Ranking antibody variants against a bacterial thioesterase domain-containing protein

The target is a bacterial thioesterase domain-containing protein: MTLTPKERAARAAQAMWSPDRASQWLGMELAEVDEGAATLRLTVEPHHCNGHGMCHGGITFALADSAFAFACNSRNAATVAQQNNITYVAPAREGDTLTARAQERALNGRSGAYDVQVPTRPVP

The starting antibody Fv, numbered sequentially along each chain, is: VH: QVQLVQSGAEVKKPGASVKVSCKASGYLIMYQALHWVRQAPGQGLEWMGRIFIWKDLDKYAPRLQDRVTMTRDTSTSTVYMELSSLRSEDTAVYYCARLQVQDPHYWGQGTTVTVSS VL: DVVMTQSPLSLPVTLGQPASISCKSSQSLVRSDGYSRLNWFQQRPGQSPRRLIYEASTRDSGVPDRFSGSGSGTDFTLKISRVEAEDVGVYYCMQQLGTLLTFGQGTRLEIK

Co-folded model of the target and the binder:
């Protein structure tokens, strides 16, 4: 059966998810995968927060890192991590949903450059 | 296509328990949280709780927390909702659903549970 | 608990006319990102619920533009600019402020 790039990415994500106990333990959700791309979400809970009720920056980084990993492995091929840049503007609190989007920008064999964004939501 | 397929209708007596299943299939659904929502005849929707297929991070509605248990079978991508000490007011259609705000929603077909003496 | 109160509970409307449904929450639904955690659902007779609006004013995919949501904080409104026969059903608001969800009582829209 010939897989589309999106179907291949979903198959790679399945293989990656089972051993990814950190993403599971933190309560991450896979929202989207595509060839060279992944979107993950995390709804902030009390155990993600520092003593001021704000999501700990390390949790946000972990979300971004997981999005990068799923994007990087989306072709079901051996992986070389290269670059992980994170940008976010608004602090997150309990009940907020963080979204990390990783997107391939360049690929040379097993080596790629990726942009990872935890985007700012438009303020109403 | 994403599907949430629930077990069939149940008829129970007061004091018994019921266990409803919801099998998830399709694009990425097994990596996302699922919710249980019920609706008594002629009444509105009531949220019962949330479960992850892969991890025991369940959240239950406070009004039901003493009687509801949610479990999972990762090998079949199935979640379960068990409600104990049934009363006539538990007669309802029980739905499983994906309710993440920023993602598409999906609802199971509903499972009718009837509690009568 | 966050209590969600809808009005009216019953809304007879003439085809082609506008309809408006109010939802009030017992506490502010605004989070640090500025968005209100308020959703609107439609349930047609015999069907599972369907989301129409999320974050108070954003239409879900595939929802006709005659549906619009407005409001922030504690007071929210769902509007249907021109009611069609297929709009018959019950409409619910739902808060998603944290991980615990609550629905309004529902508003039954009927064609008179």
């Amino acid at each position: 059966m010939t897989l589309t790039p999106k179907e291949r990415a979903a198959r790679a994500a399945q293989a990656m998810w089972s051993p990814d106990r950190a993403s599971q333990w933190l309560g991450m959700e896979l929202a989207e995968v595509d060839e060279g791309a992944a979107t993950l979400r995390l709804t902030v809970e009390p155990h993600h927060c520092n003593g001021h009720g704000m999501c700990h920056g390390g949790i946000t980084f972990a979300l971004a890192d997981s999005a990068f990993a799923f994007a990087c492995n989306s072709r079901n091929a051996a992986t070389v991590a290269q670059q992980n840049n994170i940008t976010y503007v608004a602090p997150a609190r309990e009940g907020d949903t963080l979204t990390a989007r990783a997107q391939e920008r360049a690929l040379n064999g097993r080596s790629g450059a990726y942009d990872v964004q935890v985007p700012t939501r438009p303020v109403p | 296509q994403v599907q949430l397929v629930q077990s069939g209708a149940e008829v129970k007596k007061p004091g018994a328990s019921v266990k409803v299943s919801c099998k998830a299939s399709g694009y990425l659904i097994m990596y996302q949280a699922l919710h249980w929502v019920r609706q008594a005849p002629g009444q509105g929707l009531e949220w019962m709780g949330r479960i992850f297929i892969w991890k025991d991070l369940d959240k239950y509605a406070p009004r039901l927390q003493d009687r509801v248990t949610m479990t999972r079978d990762t090998s079949t991508s199935t979640v379960y909702m068990e409600l104990s000490s049934l009363r006539s007011e538990d007669t309802a259609v029980y739905y499983c659903a994906r309710l993440q705000v920023q993602d598409p929603h999906y609802w199971g077909q509903g499972t009718t549970v009837t509690v009568s003496s | 608990d966050v209590v969600m109160t809808q009005s009216p509970l019953s809304l007879p409307v003439t085809l082609g006319q506008p309809a408006s449904i109010s939802c009030k929450s017992s506490q502010s639904l605004v989070r640090s990102d500025g968005y209100s955690r308020l959703n609107w659902f439609q349930q047609r007779p015999g069907q599972s619920p369907r989301r129409l609006i999320y974050e108070a004013s954003t239409r879900d995919s595939g929802v006709p533009d005659r549906f619009s949501g407005s409001g922030s904080g504690t007071d929210f409104t769902l509007k249907i600019s021109r009611v069609e026969a297929e709009d018959v059903g019950v409409y619910y608001c739902m808060q998603q402020l944290g991980t615990l969800l609550t629905f309004g009582q529902g508003t039954r829209l009927e064609i008179k």

All structures and binding effects here are predicted by computer rather than measured.

Is a variant with heavy-chain Gln100 to Tyr and light-chain Gly98 to His predicted to gain or lose affinity? The glutamine hydrogen-bonds to target Glu29 and lies against Arg41, while the glycine grazes target Gly95. It is expected to lose affinity. With no reliable pose, the cause is unclear, and the starting design remains the template, the best so far.

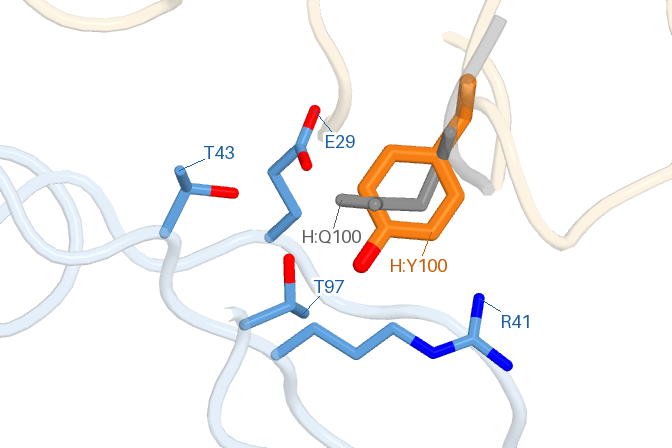
Heavy-chain Gln100 to Tyr near target Glu29 and Arg41, with the old side chain gray, the new one orange and target residues blue. Throughout, dashed lines are the polar contacts of just the one model drawn; the text goes by what most predictions agree on, which may be fewer bonds.

Would heavy-chain Trp54 to Ser with Gln100 to His strengthen the modelled grip? The tryptophan rests on target Trp17 and Gln24, the glutamine on Glu29 and Arg41. No, the predicted grip weakens. The binding geometry is uncertain, and either mutation could be responsible.

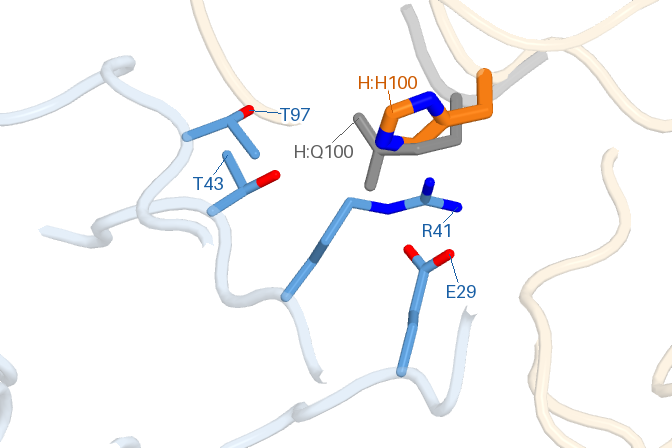
Heavy-chain Gln100 to His near target Glu29 and Arg41.

What is the verdict on heavy-chain Phe52 to Asn with Gln100 to Tyr? The phenylalanine covers target Gly27 and Glu29, the glutamine's hydrogen-bond partner. The pair is predicted to be detrimental, again without a dependable pose. All three variants replacing Gln100 fare worse, suggesting that it matters, though none changes it alone.

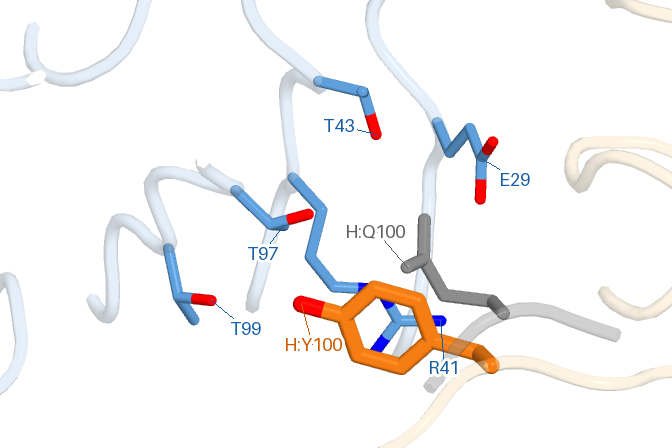
Heavy-chain Gln100 to Tyr near target Glu29, Arg41 and Thr99.

Is the light-chain Tyr35 to Met variant predicted to be the better binder? The tyrosine touches target Arg121 and Pro124 and hydrogen-bonds to the Pro122 backbone. No, it is predicted to be comparable, and the template stays. Methionine finds no lasting partner, but light-chain Arg31 now meets target Asp96, perhaps offsetting the loss.

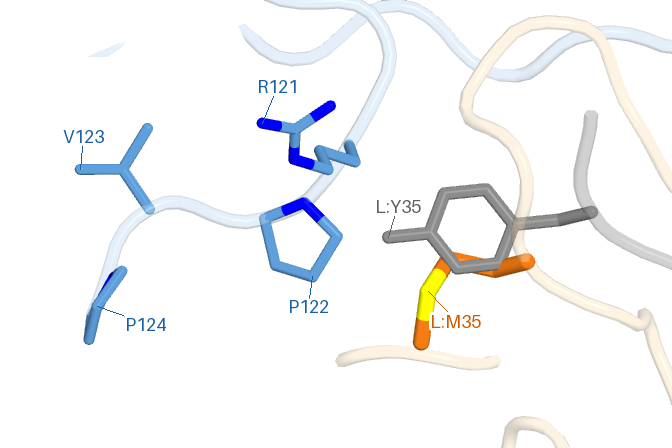
Light-chain Tyr35 to Met near target Arg121, Pro122 and Pro124.

What is the effect of light-chain Arg37 to Ser? The arginine forms a salt bridge with target Asp96 but sits close to the target's positive Arg121. The predicted effect is positive, and this variant becomes the template. Serine makes no stable contact, while the light-chain Ser32 backbone gains a hydrogen bond to target Asp96. Relief of charge repulsion may outweigh the losses, which include the salt bridge from light-chain Glu55 to target Arg121.

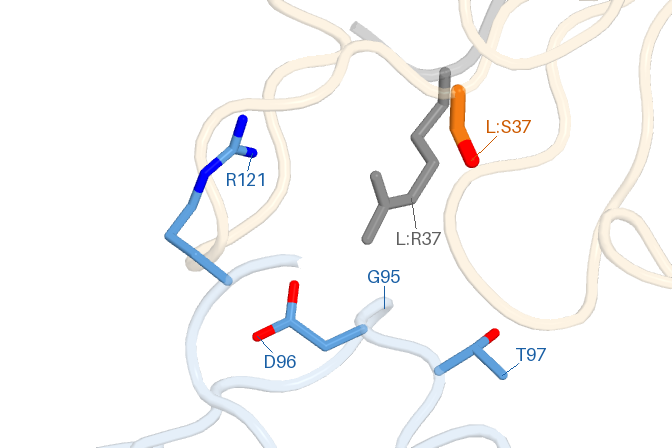
Light-chain Arg37 to Ser near target Asp96 and Arg121.

Is a variant with heavy-chain Tyr27 to Asn and Phe52 to Gly predicted to bind better or worse than the template? The tyrosine touches target Lys6 and Ala10 and hydrogen-bonds to Glu32 and the Val33 backbone; the phenylalanine covers target Gly27 and Glu29. It is predicted to bind worse. Asparagine reaches only target Ala10 and glycine holds nothing, so losing the two rings probably costs useful packing.

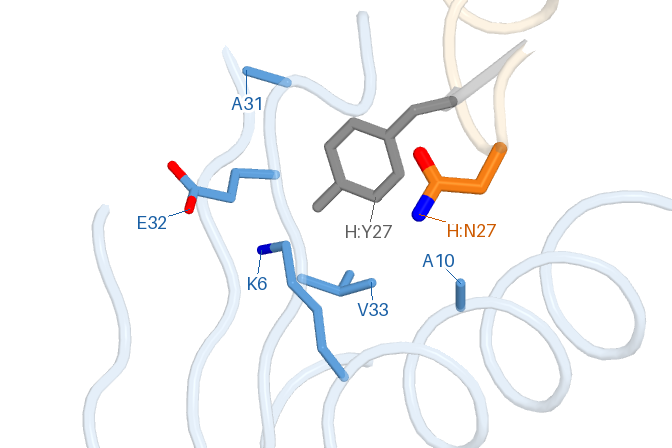
Heavy-chain Tyr27 to Asn near target Lys6, Ala10 and Glu32.

Does computed affinity rise or fall with heavy-chain Leu28 to Ile and Arg98 to His? The leucine nestles against target Leu30, Glu32 and Val33, and the arginine forms a salt bridge with target Glu29. Affinity is expected to fall sharply. No trustworthy pose emerges. Histidine, shorter and mostly neutral, would probably give up the salt bridge, though isoleucine's different branching may also hurt.

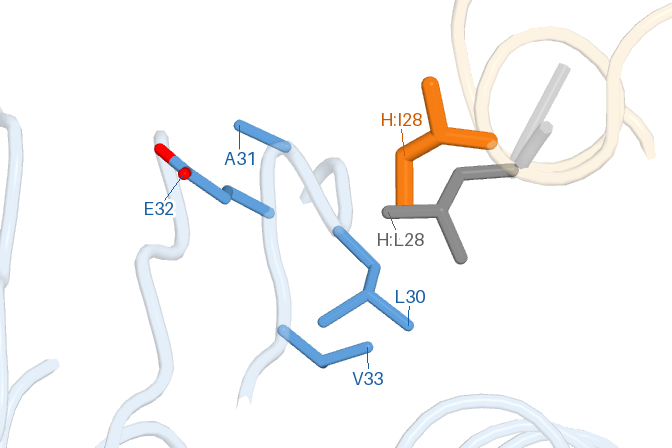
Heavy-chain Leu28 to Ile near target Leu30, Glu32 and Val33.

Would heavy-chain Tyr31 to Leu with Leu57 to Asp be expected to tighten binding? The tyrosine lies against target Gln14, Trp17 and Leu30, while the leucine only brushes target Gln24, Trp25 and Gly27. No, predicted binding is far weaker. The antibody cannot be placed with confidence, so lost aromatic packing is only a plausible explanation.

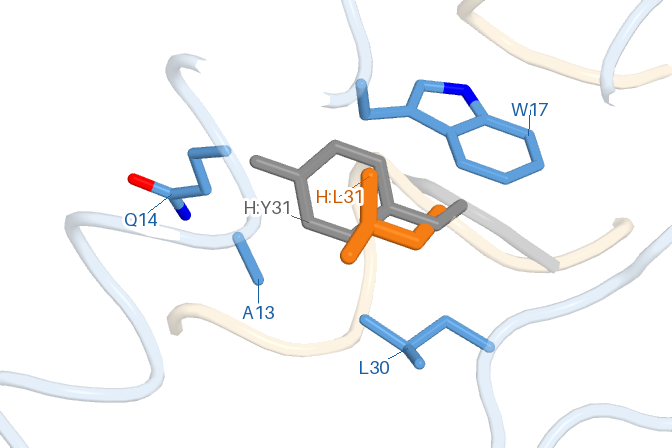
Heavy-chain Tyr31 to Leu near target Gln14, Trp17 and Leu30.

What is the verdict on heavy-chain Lys55 to Gly with light-chain Thr99 to Ile? The lysine leans on target Trp25 and the threonine on target Glu45. The pair is predicted to be beneficial and enters the template. Isoleucine spans target Thr43 and Glu45, glycine skims target Gln24, and heavy-chain Trp54 gains contact with target Ser18. Broader packing, a more adaptable loop or both may account for the gain.

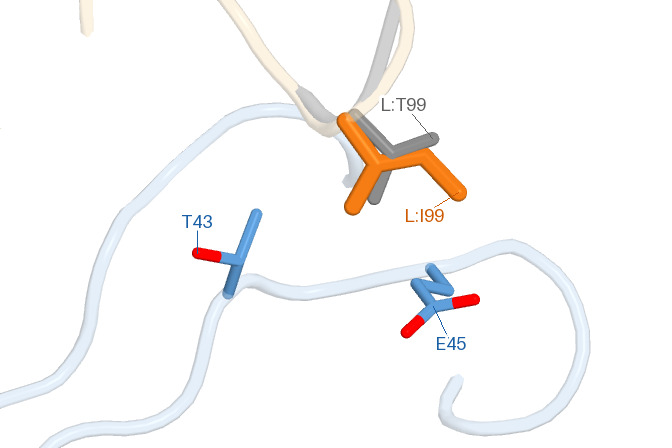
Light-chain Thr99 to Ile near target Thr43 and Glu45.

Are heavy-chain Tyr27 to Asp and light-chain Tyr35 to Pro predicted to make a better binder? The first tyrosine hydrogen-bonds to target Lys6, Glu32 and the Val33 backbone, the second to target Arg121. No, the variant is predicted to be worse. Neither replacement keeps hold of the target. Since methionine is tolerated at light-chain position 35 in an earlier template, suspicion falls on the short, acidic aspartate near target Glu32, although proline could also distort its loop.

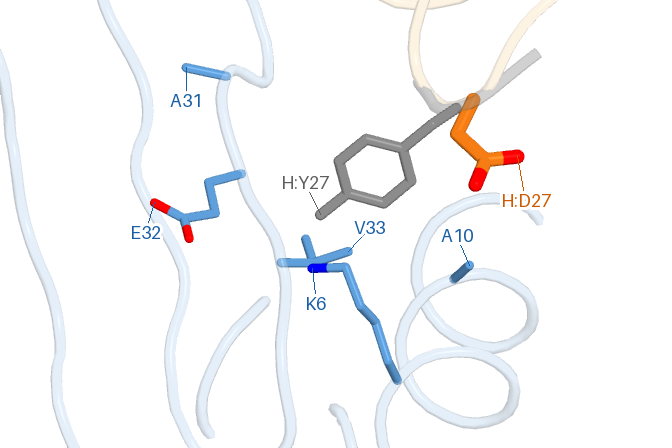
Heavy-chain Tyr27 to Asp near target Lys6, Glu32 and Val33.

What is the effect of heavy-chain Gln32 to Lys with Trp54 to Gln? Gln32 hydrogen-bonds to the backbone of target Leu30, and the tryptophan covers target Trp17, Ser18 and Gln24. The computed effect is negative. Lysine loses that backbone bond, while the new glutamine hydrogen-bonds to target Trp17 and Ser18 but lets go of Gln24. The new bonds apparently fall short of what the two mutations remove.

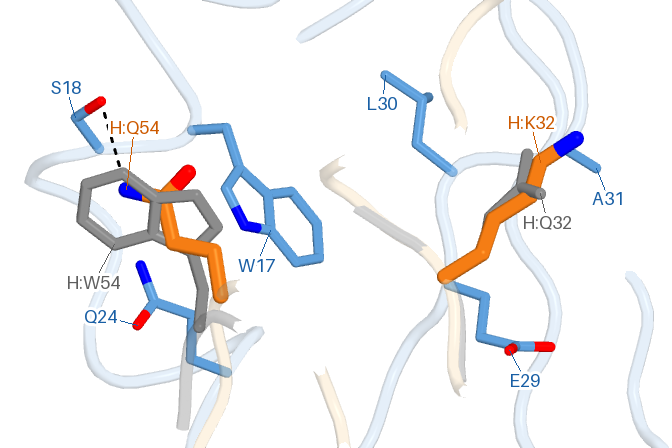
Heavy-chain Trp54 to Gln and Gln32 to Lys near target Trp17, Ser18 and Leu30.

Is the heavy-chain Leu57 to Glu variant expected to bind better or worse? In the current template, the leucine touches target Leu26. Neither: predicted binding is about the same, and the mutation is not kept. Glutamate meets target Gly27 and hydrogen-bonds to His47, but it also approaches the target's negative Glu45, so attraction and repulsion may cancel.

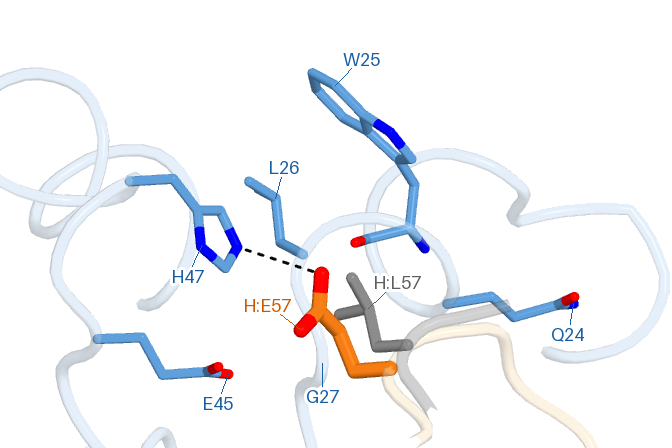
Heavy-chain Leu57 to Glu near target Leu26, Glu45 and His47.

Is a variant with heavy-chain Gln102 to Tyr and light-chain Asp33 to Glu predicted to gain or lose affinity? The glutamine rests against target Arg41, and the aspartate against target Thr120 and Arg121. It is expected to gain affinity, and it becomes the template. Tyrosine packs against target Arg41, Thr97, Arg121 and Pro122, with its own backbone hydrogen-bonding to Arg41, while glutamate hydrogen-bonds to target Thr120. The ring's wider reach may help, but its share cannot be separated from the glutamate's.

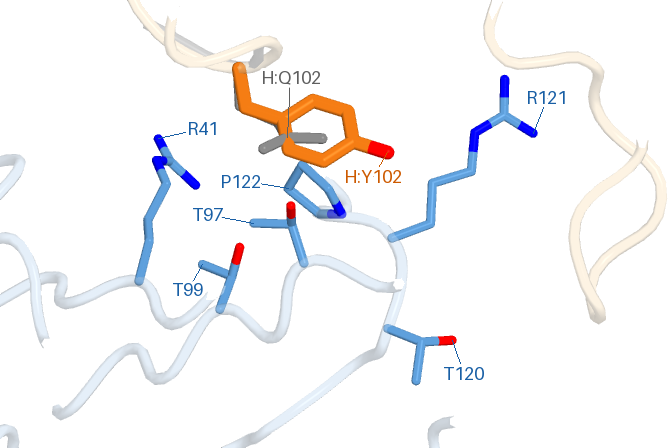
Heavy-chain Gln102 to Tyr near target Arg41, Thr97, Arg121 and Pro122.

Would heavy-chain Tyr31 to Asp with light-chain Glu33 to Gly strengthen the predicted grip? The tyrosine sits against target Trp17 and Leu30, and the glutamate bonds to target Thr120. No, the modelled grip is far weaker. Aspartate keeps a backbone bond with target Leu30 and hydrogen-bonds to Trp17, but no longer packs against Leu30. Glycine has no steady partner, and heavy-chain Tyr27 loses its bonds to target Lys6 and Glu32. Both variants replacing Tyr31 drop steeply, hinting that this hydrophobic patch prefers a ring, though each carries a second mutation.

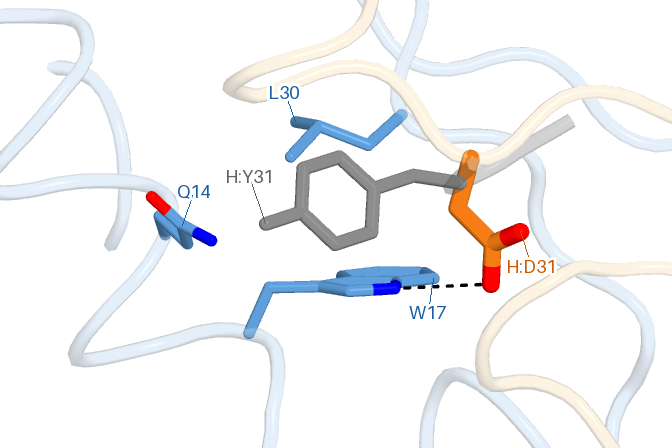
Heavy-chain Tyr31 to Asp near target Gln14, Trp17 and Leu30.

What is the verdict on heavy-chain Phe52 to Thr? The ring lies over target Gly27. The mutation is predicted to be detrimental. Threonine makes no lasting contact, probably because it takes a large side chain to reach the backbone that glycine leaves exposed. That reading also fits the variants with asparagine or glycine at this position.

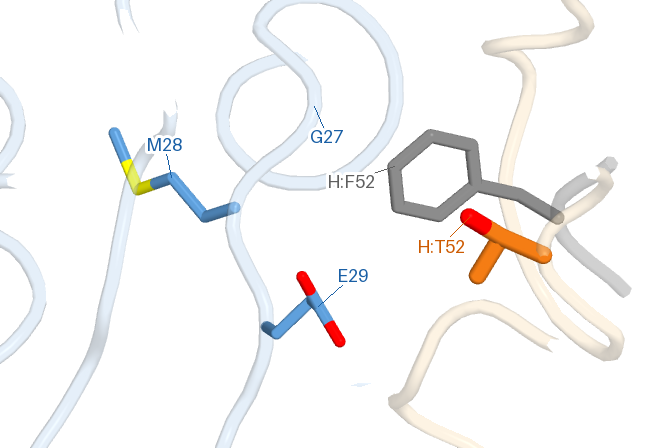
Heavy-chain Phe52 to Thr near target Gly27, Met28 and Glu29.

The best design combines heavy-chain Lys55 to Gly and Gln102 to Tyr with light-chain Asp33 to Glu, Arg37 to Ser and Thr99 to Ile. It is predicted to bind far better than the start, with a confidently modelled interface. Its sequence is: VH: QVQLVQSGAEVKKPGASVKVSCKASGYLIMYQALHWVRQAPGQGLEWMGRIFIWGDLDKYAPRLQDRVTMTRDTSTSTVYMELSSLRSEDTAVYYCARLQVYDPHYWGQGTTVTVSS VL: DVVMTQSPLSLPVTLGQPASISCKSSQSLVRSEGYSSLNWFQQRPGQSPRRLIYEASTRDSGVPDRFSGSGSGTDFTLKISRVEAEDVGVYYCMQQLGILLTFGQGTRLEIK

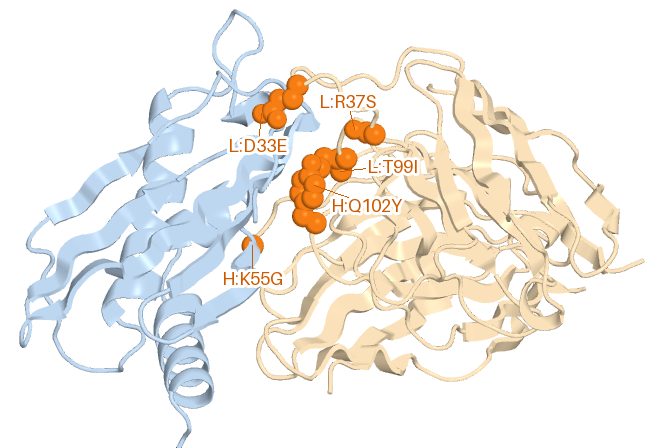
The final complex, with the target pale blue, the binder pale orange and side chains that differ from the start as orange spheres.

Against this target, the predictions favor heavy-chain aromatics: Tyr27 at target Lys6, Glu32 and Val33, Tyr31 and Trp54 around target Trp17, Phe52 over target Gly27, and Tyr102 against target Arg41 and Arg121. Of these, only Phe52 is tested alone. Heavy-chain Leu28 adds hydrophobic packing, while polar residues supply specific links: heavy-chain Gln32 to the target's Leu30 backbone, Gln100 to target Glu29, Arg50 to target Glu45 and Asp103 to target Arg41.

On the light chain, the predictions favor small, neutral Ser37 and, as parts of paired changes, hydrophobic Ile99 by target Thr43 and Glu33 reaching target Thr120. Light-chain position 35 and heavy-chain position 57 allow some variation. The changes to avoid, on these predictions, are shrinking the heavy-chain rings, placing a positive side chain at light-chain position 37 beside target Arg121 and, more tentatively, replacing heavy-chain Arg98 or Gln100 near target Glu29.